The target here is a phage ABA sandwich domain-containing protein, and the sequence used may be one domain of a longer protein. The binder is an 81-residue minibinder.

Target sequence: MSDRELIRLAAKAAGVNGPQVQGFDGMVIGNERDGHIFWNPLKDNGDALRLAVDLRMEVYHGEDEGAAVYASYTNPSRAAIAYMIEYYDDINNMGDPYAATRRAIVRAAAQIGENNGN

Starting binder sequence: SEEEEKEVQEVIEALKANLSADQFIAVPHAMARHLPRKYGYKPKNLNDVFYMMLENPKLKEILEALAKGELSADEFIAELQ

Backbone model:
Amino acid sequence: MSDRELIRLAAKAAGVNGPQVQGFDGMVIGNERDGHIFWNPLKDNGDALRLAVDLRMEVYHGEDEGAAVYASYTNPSRAAIAYMIEYYDDINNMGDPYAATRRAIVRAAAQIGENNGN
Amino acid sequence: SEEEEKEVQEVIEALKANLSADQFIAVPHAMARHLPRKYGYKPKNLNDVFYMMLENPKLKEILEALAKGELSADEFIAELQ
């Protein structure tokens, strides 16, 4: 699944409305009159943190030579379970624990958004 | 494989029926934290974690005991360590 699709599904889960424009994986929020806000939780720590908080996610960090981060969500009915693991050394993360954390959060949110689609 | 995917989903549904919401997350989290280091796996999601358990006959046996309520979540987590 592409980053663009992950962000689209994560936005669906969070109720973030706006287009995805060509050449930008994130969402563009606002209008020409009031200005635009860019939303990309794969790249922006604030966007990722707000996403995790708004969806009431649990985030765990590896304690045993921890090179992994875990993001999870279970809704009250237990109908939608999201559980994602990101490794710091994955090609997408390049050894950056912040990138791994953002990606785990976005992947879990995308699974929630996919389950809410259609 | 399609049969393996069906087996994983059947185990997941059995665990959902027998565990509290907190236990249902704690169980696969314990599996994901302890087993990859011991057996050299790198699961990326919930299904991967359960595939990992079902590939090893000993681990499969204790996972099935948990699913049937013959083993408590605390006992299961202790068996992984």

The site is mostly the face of a β-sheet. Tyr60, Tyr70, Ile81, Tyr83, Met84, Ile85 and Tyr87 give it a greasy, aromatic character, with the smaller Ala68, Ser72, Thr74, Ala79 and Ala80 among them. Its rim is charged: Glu63, Asp64 and Glu65 lie in one loop, Asp89 and Asp90 in another, and Arg107 on a helix.

The starting binder covered this with helix 2 and the loop after it. Its His29 sat among Tyr60, Tyr70 and Tyr83, its Arg33 and Arg37 paired with the acidic loop, and its Lys42 and Lys44 reached Asp89 and Asp90. Nothing was measured in a lab: the structures are computed models, and each effect was called from a structure prediction model's own score for the interface. Each variant below was built on the baseline, meaning the best design up to that point.

The first variant carried A21P, near the start of binder helix 2. The predicted effect was neutral, and the baseline stayed as it was. Ala21 had rested against target Arg78, and Pro21 did the same. Both side chains are small and nonpolar, which probably explains why the swap mattered so little.

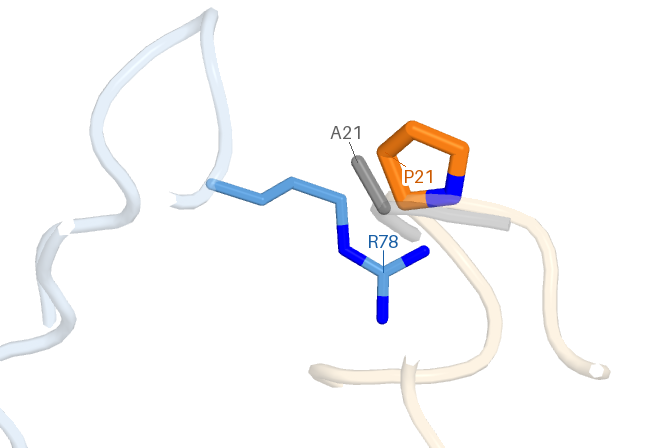
Close-up of A21P beside target Arg78, with the old side chain in gray, the new one in orange and the target in blue. Throughout, dashed lines are the polar contacts of just the one model drawn; the text goes by what most predictions agree on, which may be fewer bonds.

Next came A26E, also in helix 2. This mutation was disfavored by the calculation, so Ala26 was kept. Neither the alanine nor the glutamate had a steady contact with the target, so the contacts don't explain the drop.

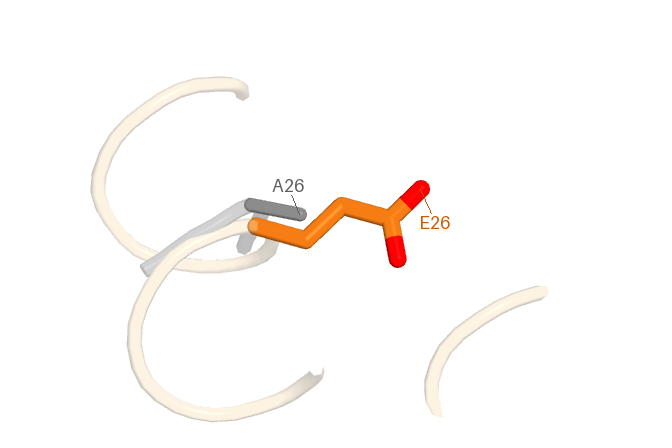
Close-up of A26E, where no target residue is close enough to be drawn.

The following variant combined three mutations: F24T and P28A in helix 2, and K42R in the loop after it. Predicted affinity was much higher, and all three were carried into the baseline. Phe24 had covered target Ile81, while Thr24 had no steady contact. Ala28 now sat against Tyr83, where Pro28 had only grazed it. Arg42 kept what Lys42 had, a contact with Tyr87 and a salt bridge with Asp89. Around them, Ala21 gained Thr74 and Ile81, and Asp22 gained a hydrogen bond to Thr74, while the backbone hydrogen bonds from Lys16 and Leu19 to Arg78 were lost. That looks like a small shift of the helix, but the three mutations can't be credited separately.

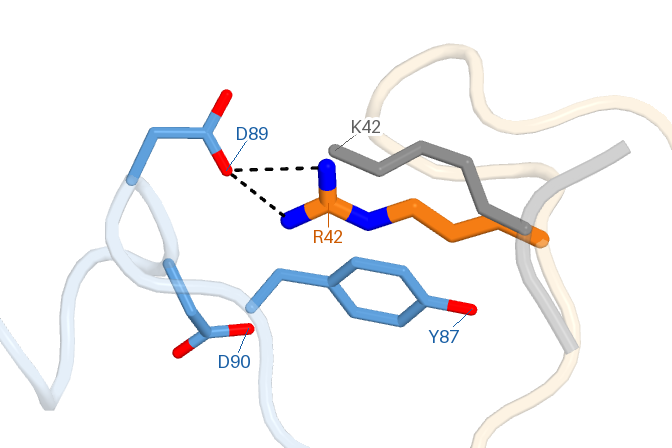
Close-up of K42R with target residues Tyr87, Asp89 and Asp90.

V49R was tried in binder helix 3. It was computed to be strongly unfavorable, and Val49 stayed. Val49 had only a marginal contact with Tyr83. Arg49 formed a new salt bridge with Glu65, yet the hydrogen bond from His29 to Tyr83 and the contact between Asn45 and Met84 both disappeared. A plausible reading is that a long, charged side chain disturbed this greasy patch, at a cost one salt bridge didn't repay.

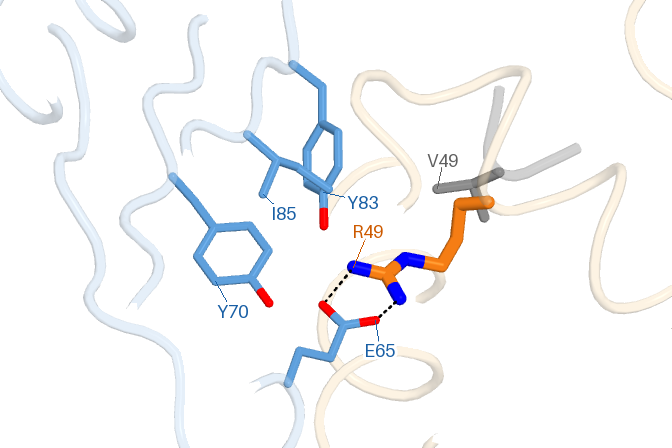
Close-up of V49R with target residues Glu65, Tyr70, Tyr83 and Ile85.

The next variant had P36M, toward the end of helix 2. The mutation was predicted to improve binding, and Met36 joined the baseline. Pro36 had touched nothing steadily, whereas Met36 lay against Glu65, Tyr70 and Tyr87. The backbone of Ala28 also picked up a hydrogen bond to Tyr83, though Ala21 and Ile25 lost Ile81 and Asp22 lost its hydrogen bond to Thr74. The likely gain is a long, nonpolar side chain covering two tyrosines that this position had left open.

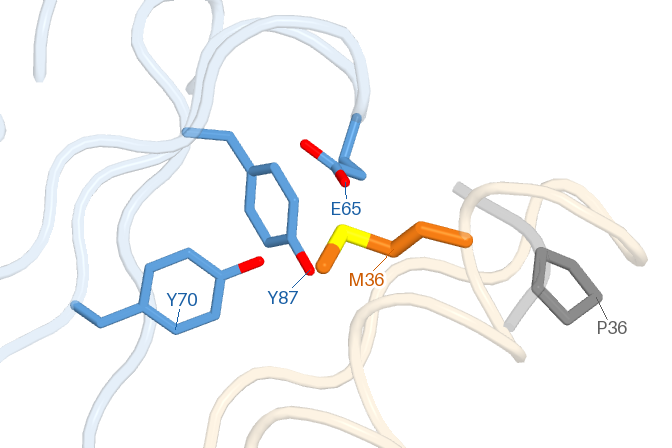
Close-up of P36M with target residues Glu65, Tyr70 and Tyr87, the old binder laid onto the new pose.

K44R changed a loop residue facing the Asp90 and Arg107 end of the site. Its predicted effect was close to nil, and Lys44 was retained. The backbone hydrogen bonds to Ile85 and Arg107 survived the swap. Arg44 added a salt bridge with Asp90, but it also brought its positive charge close to that of Arg107, and the two may roughly have cancelled.

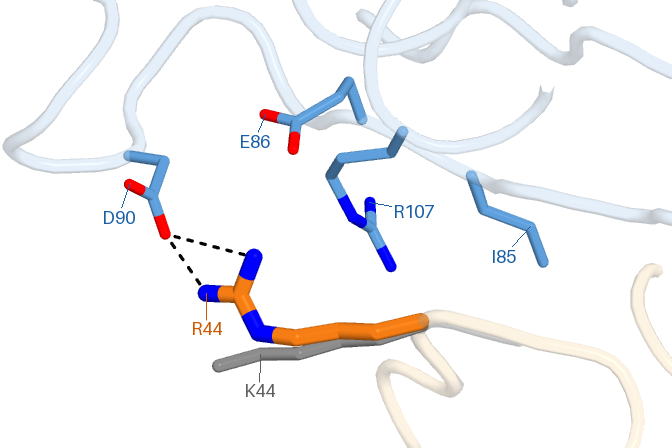
Close-up of K44R with target residues Ile85, Glu86, Asp90 and Arg107.

Y51A, in helix 3, was next. The calculation saw no real difference, so the baseline was unchanged. Neither Tyr51 nor Ala51 had a steady contact with the target. Elsewhere Lys44 gained a salt bridge with Asp90 and Ala28 lost its backbone hydrogen bond to Tyr83, without a clear net effect.

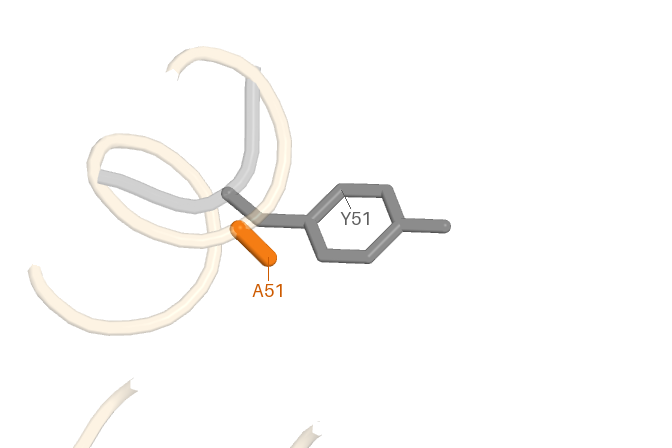
Close-up of Y51A, where no target residue is close enough to be drawn.

N56Q fell in a binder loop away from the site. It too was computed to be neutral, and Asn56 remained. Both side chains are polar amides, and neither touched the target. The one change at the interface was Met36 also reaching Ile85.

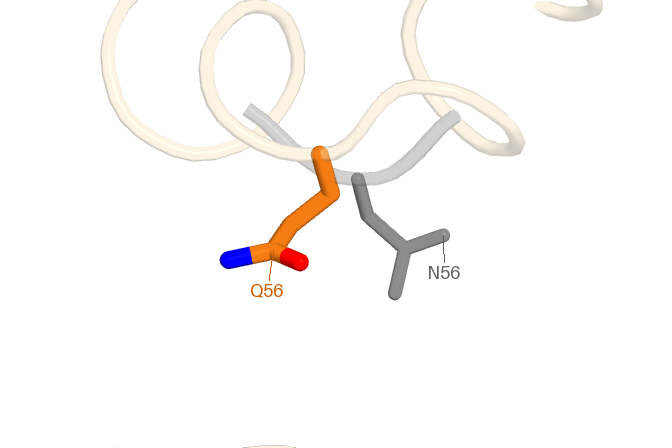
Close-up of N56Q, where no target residue is close enough to be drawn.

A21P was then tried again, this time on the improved baseline. Predicted affinity was again about level, and Ala21 stayed. Alanine and proline both sat against Thr74. Ile25 gained Ile81 and Ala32 gained Tyr83, while Ala28 lost its backbone hydrogen bond to Tyr83. The result matched the earlier attempt even though the surroundings had changed.

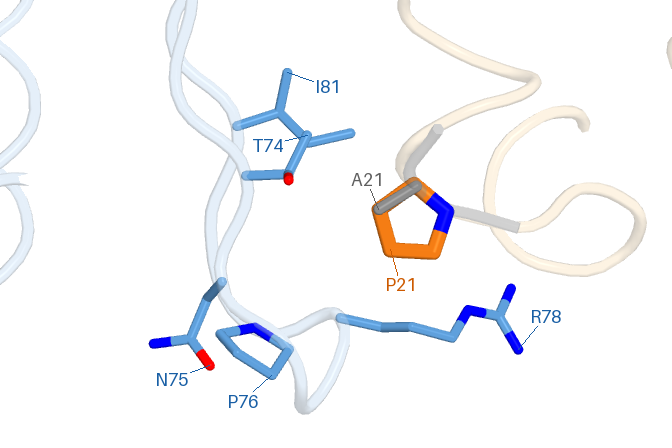
Close-up of A21P with target residues Thr74, Asn75, Pro76, Arg78 and Ile81.

The next variant carried I25N, in the middle of the helix 2 contact surface. It was predicted to impair binding, and Ile25 was kept. Ile25 had covered Ser72, Thr74 and Tyr83. Asn25 gave up all three and made a hydrogen bond to Glu58 instead. A polar amide is probably a poor stand-in for a greasy side chain at this spot.

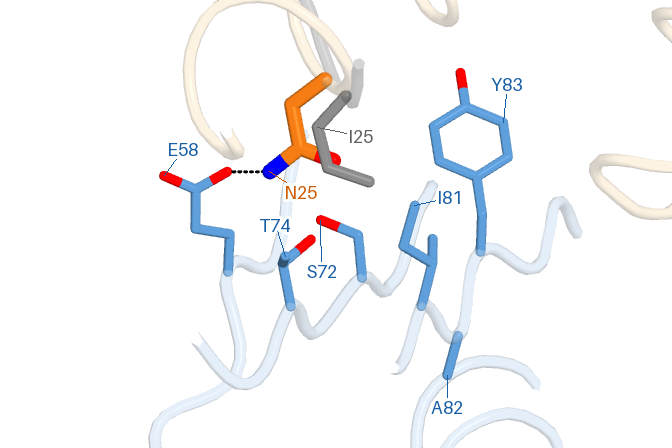
Close-up of I25N with target residues Glu58, Ser72, Thr74, Ile81, Ala82 and Tyr83.

At the same position, I25V followed. The predicted effect was positive, and Val25 entered the baseline. Val25 touched Thr74 and Ile81 rather than Ser72, Thr74 and Tyr83. Ala21 regained Ile81, Asp22 regained its hydrogen bond to Thr74, and Ala32 reached Tyr83, while Ala28 lost its steady contacts with Tyr83. Valine stays nonpolar but is slightly smaller, which may have let the helix settle closer to Thr74 and Ile81.

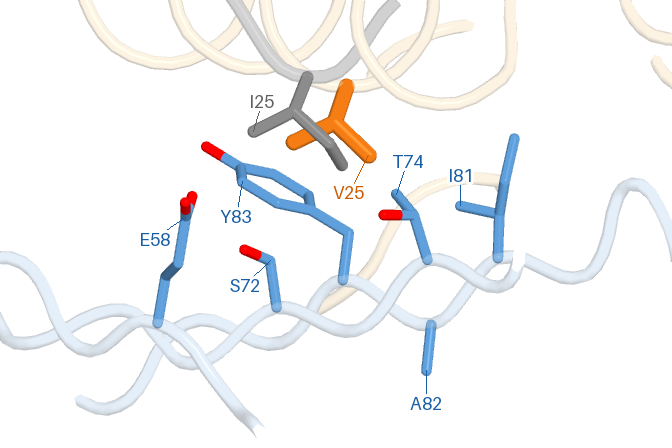
Close-up of I25V with target residues Glu58, Ser72, Thr74, Ile81, Ala82 and Tyr83.

Another triple variant combined K16R in helix 1, K44N in the loop and L46K in helix 3. Predicted affinity was much lower, and none of the three was kept. Arg16 lost a marginal contact with Ala79. Asn44 kept the backbone hydrogen bonds but not the salt bridge with Asp90, as expected for a side chain without charge. Lys46 still lay against Tyr83 and added Ile81. Farther away, Arg33 lost its salt bridge with Glu63, and Arg37 lost Asp64. The mutations can't be ranked from this result.

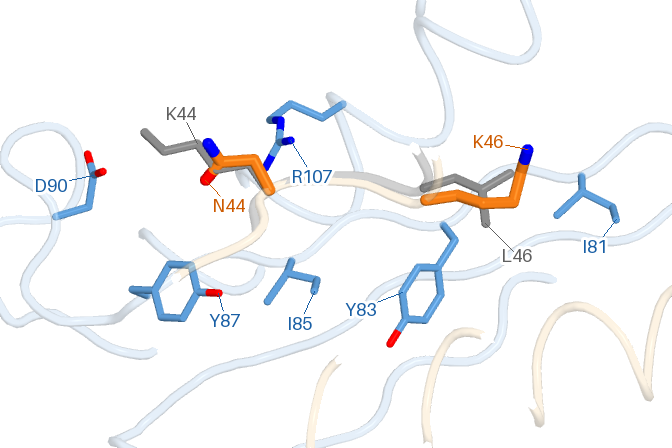
Close-up of K44N and L46K with target residues Ile81, Tyr83, Ile85, Tyr87, Asp90 and Arg107.

A28Y put a large aromatic on helix 2. The calculation disfavored it, so Ala28 stayed. Tyr28 actually touched Tyr83 more than Ala28 had, and the backbones of Tyr28 and His29 both hydrogen-bonded to Tyr83. In exchange, Ala21 lost Thr74 and Ile81, and Asp22 lost its hydrogen bond to Thr74. The bulk of tyrosine probably pushed that end of the helix away from the sheet.

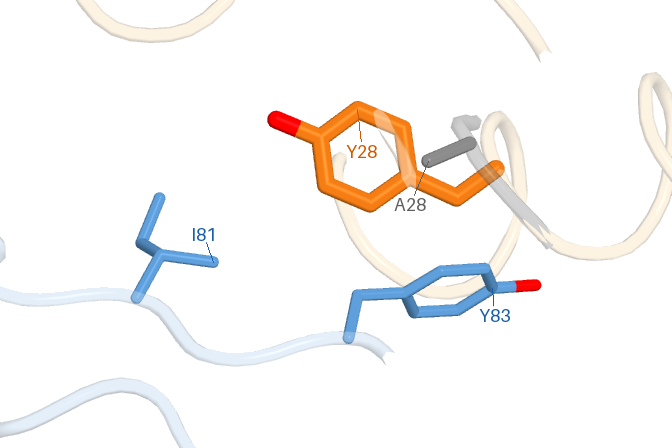
Close-up of A28Y with target residues Ile81 and Tyr83.

The next variant joined V25F and H29V in helix 2 with N45D in the loop. Together they were computed to be strongly unfavorable, and the baseline held. Phe25 spread over Glu58, Tyr60, Tyr70, Ser72 and Tyr83 but left Thr74 and Ile81. Val29 kept Tyr60 and Tyr70 but lost Tyr83, including the hydrogen bond, which valine's side chain cannot make. Asp45 had only marginal contacts where Asn45 had rested on Met84. Asp22 also ended up near Glu58, a like-charge clash. Which mutation did the most harm is unresolved.

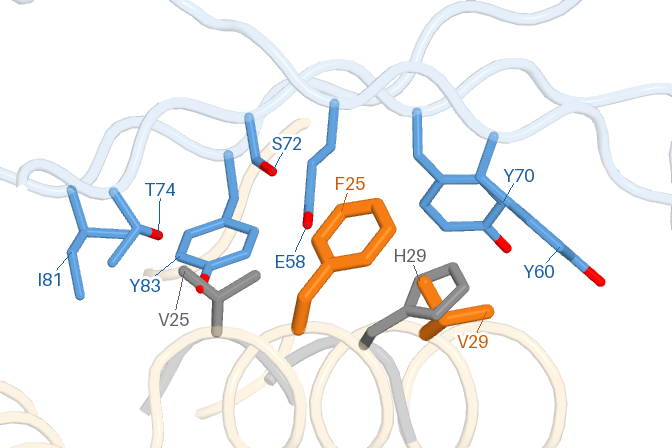
Close-up of V25F and H29V with target residues Glu58, Tyr60, Tyr70, Ser72, Thr74, Ile81 and Tyr83.

H29W tested the same histidine alone. The predicted effect was strongly negative, and His29 was retained. His29 had touched Tyr60, Tyr70 and Tyr83 and hydrogen-bonded to Tyr83, while Trp29 held on to Tyr70 only. Val25 lost Thr74, Ala21 lost Ile81, and Asp22 swapped its hydrogen bond to Thr74 for a position near the like-charged Glu58. Tryptophan is aromatic too, so its extra size is the likelier problem.

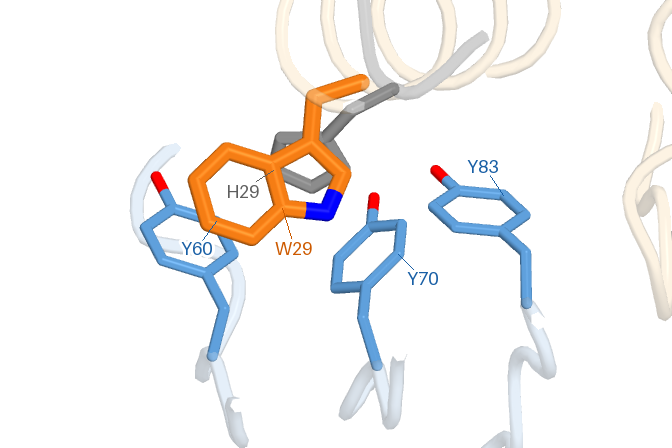
Close-up of H29W with target residues Tyr60, Tyr70 and Tyr83.

R33H sat one helical turn further along. Predicted affinity was lower, and Arg33 stayed. Arg33 had formed salt bridges with Glu63, Asp64 and Glu65, whereas His33 made none and moved onto Tyr60. Losing a firm positive charge opposite three acids is the probable reason.

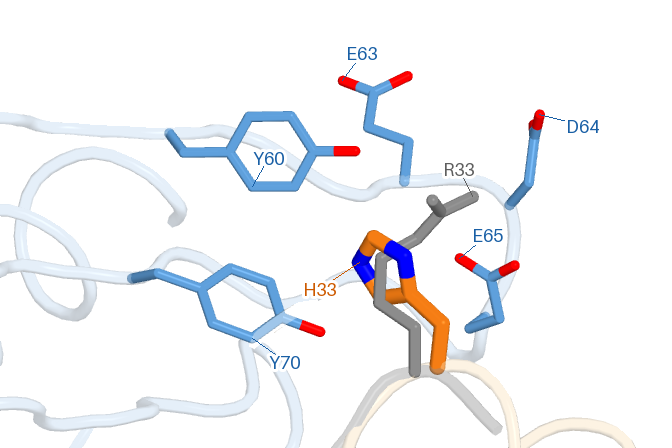
Close-up of R33H with target residues Tyr60, Glu63, Asp64, Glu65 and Tyr70.

The last variant combined H29R and R33N in helix 2 with R42Y in the loop. It was predicted to impair binding severely, and all three were dropped. The modelled complex was too uncertain for its new contacts to be read. What the baseline stood to lose is clear: the His29 contacts with three tyrosines, the Arg33 salt bridges, and the Arg42 pairing with Asp89. The share of each is unknown.

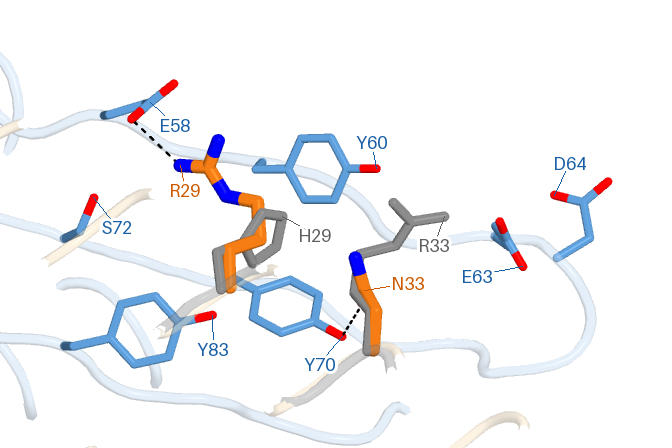
Close-up of H29R and R33N with target residues Glu58, Tyr60, Glu63, Asp64, Tyr70, Ser72 and Tyr83.

The overall best was therefore the baseline carrying F24T, P28A, K42R, P36M and I25V, with a predicted affinity far above the starting design's and a confidently modelled interface.

Final binder sequence: SEEEEKEVQEVIEALKANLSADQTVAVAHAMARHLMRKYGYRPKNLNDVFYMMLENPKLKEILEALAKGELSADEFIAELQ

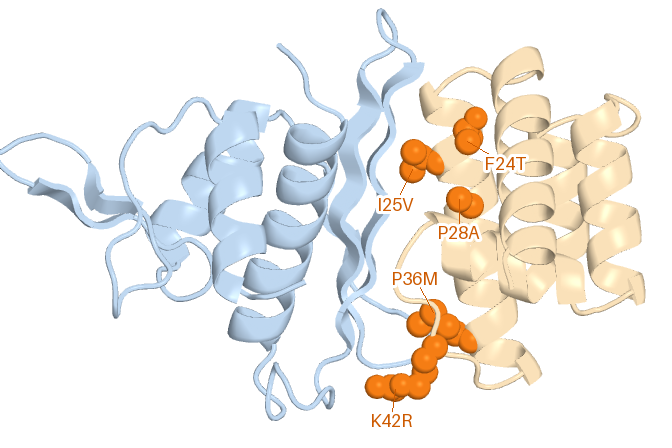
The whole final complex, with the target in pale blue, the binder in pale orange, and the side chains that differ from the start as orange spheres.

As for what this target wants, the predictions favor a helix lying on the sheet, with charged residues at its rim. Position 29 is the most sensitive: histidine among Tyr60, Tyr70 and Tyr83 was favored, tryptophan alone was much worse, and valine and arginine failed only in combinations. Position 25 wants a compact, nonpolar side chain, with valine ahead of isoleucine and asparagine behind both. Position 36 rewards a long, nonpolar one such as methionine over Tyr70 and Tyr87.

Position 33 wants arginine facing Glu63, Asp64 and Glu65. A positive charge at 42 suits Asp89, though arginine's edge over lysine there was never isolated. At 44, lysine and arginine were equivalent, and asparagine was seen only in a losing trio. Position 28 seems best kept small, since tyrosine lowered the prediction, and position 21 accepts alanine or proline.

The predictions advise against arginine at 49 and glutamate at 26, the latter for reasons the contacts don't show. More broadly, a new contact was no guarantee: V49R and A28Y each gained one and still scored worse, because contacts elsewhere were lost. It pays to check what the rest of the helix does before trusting a single added interaction.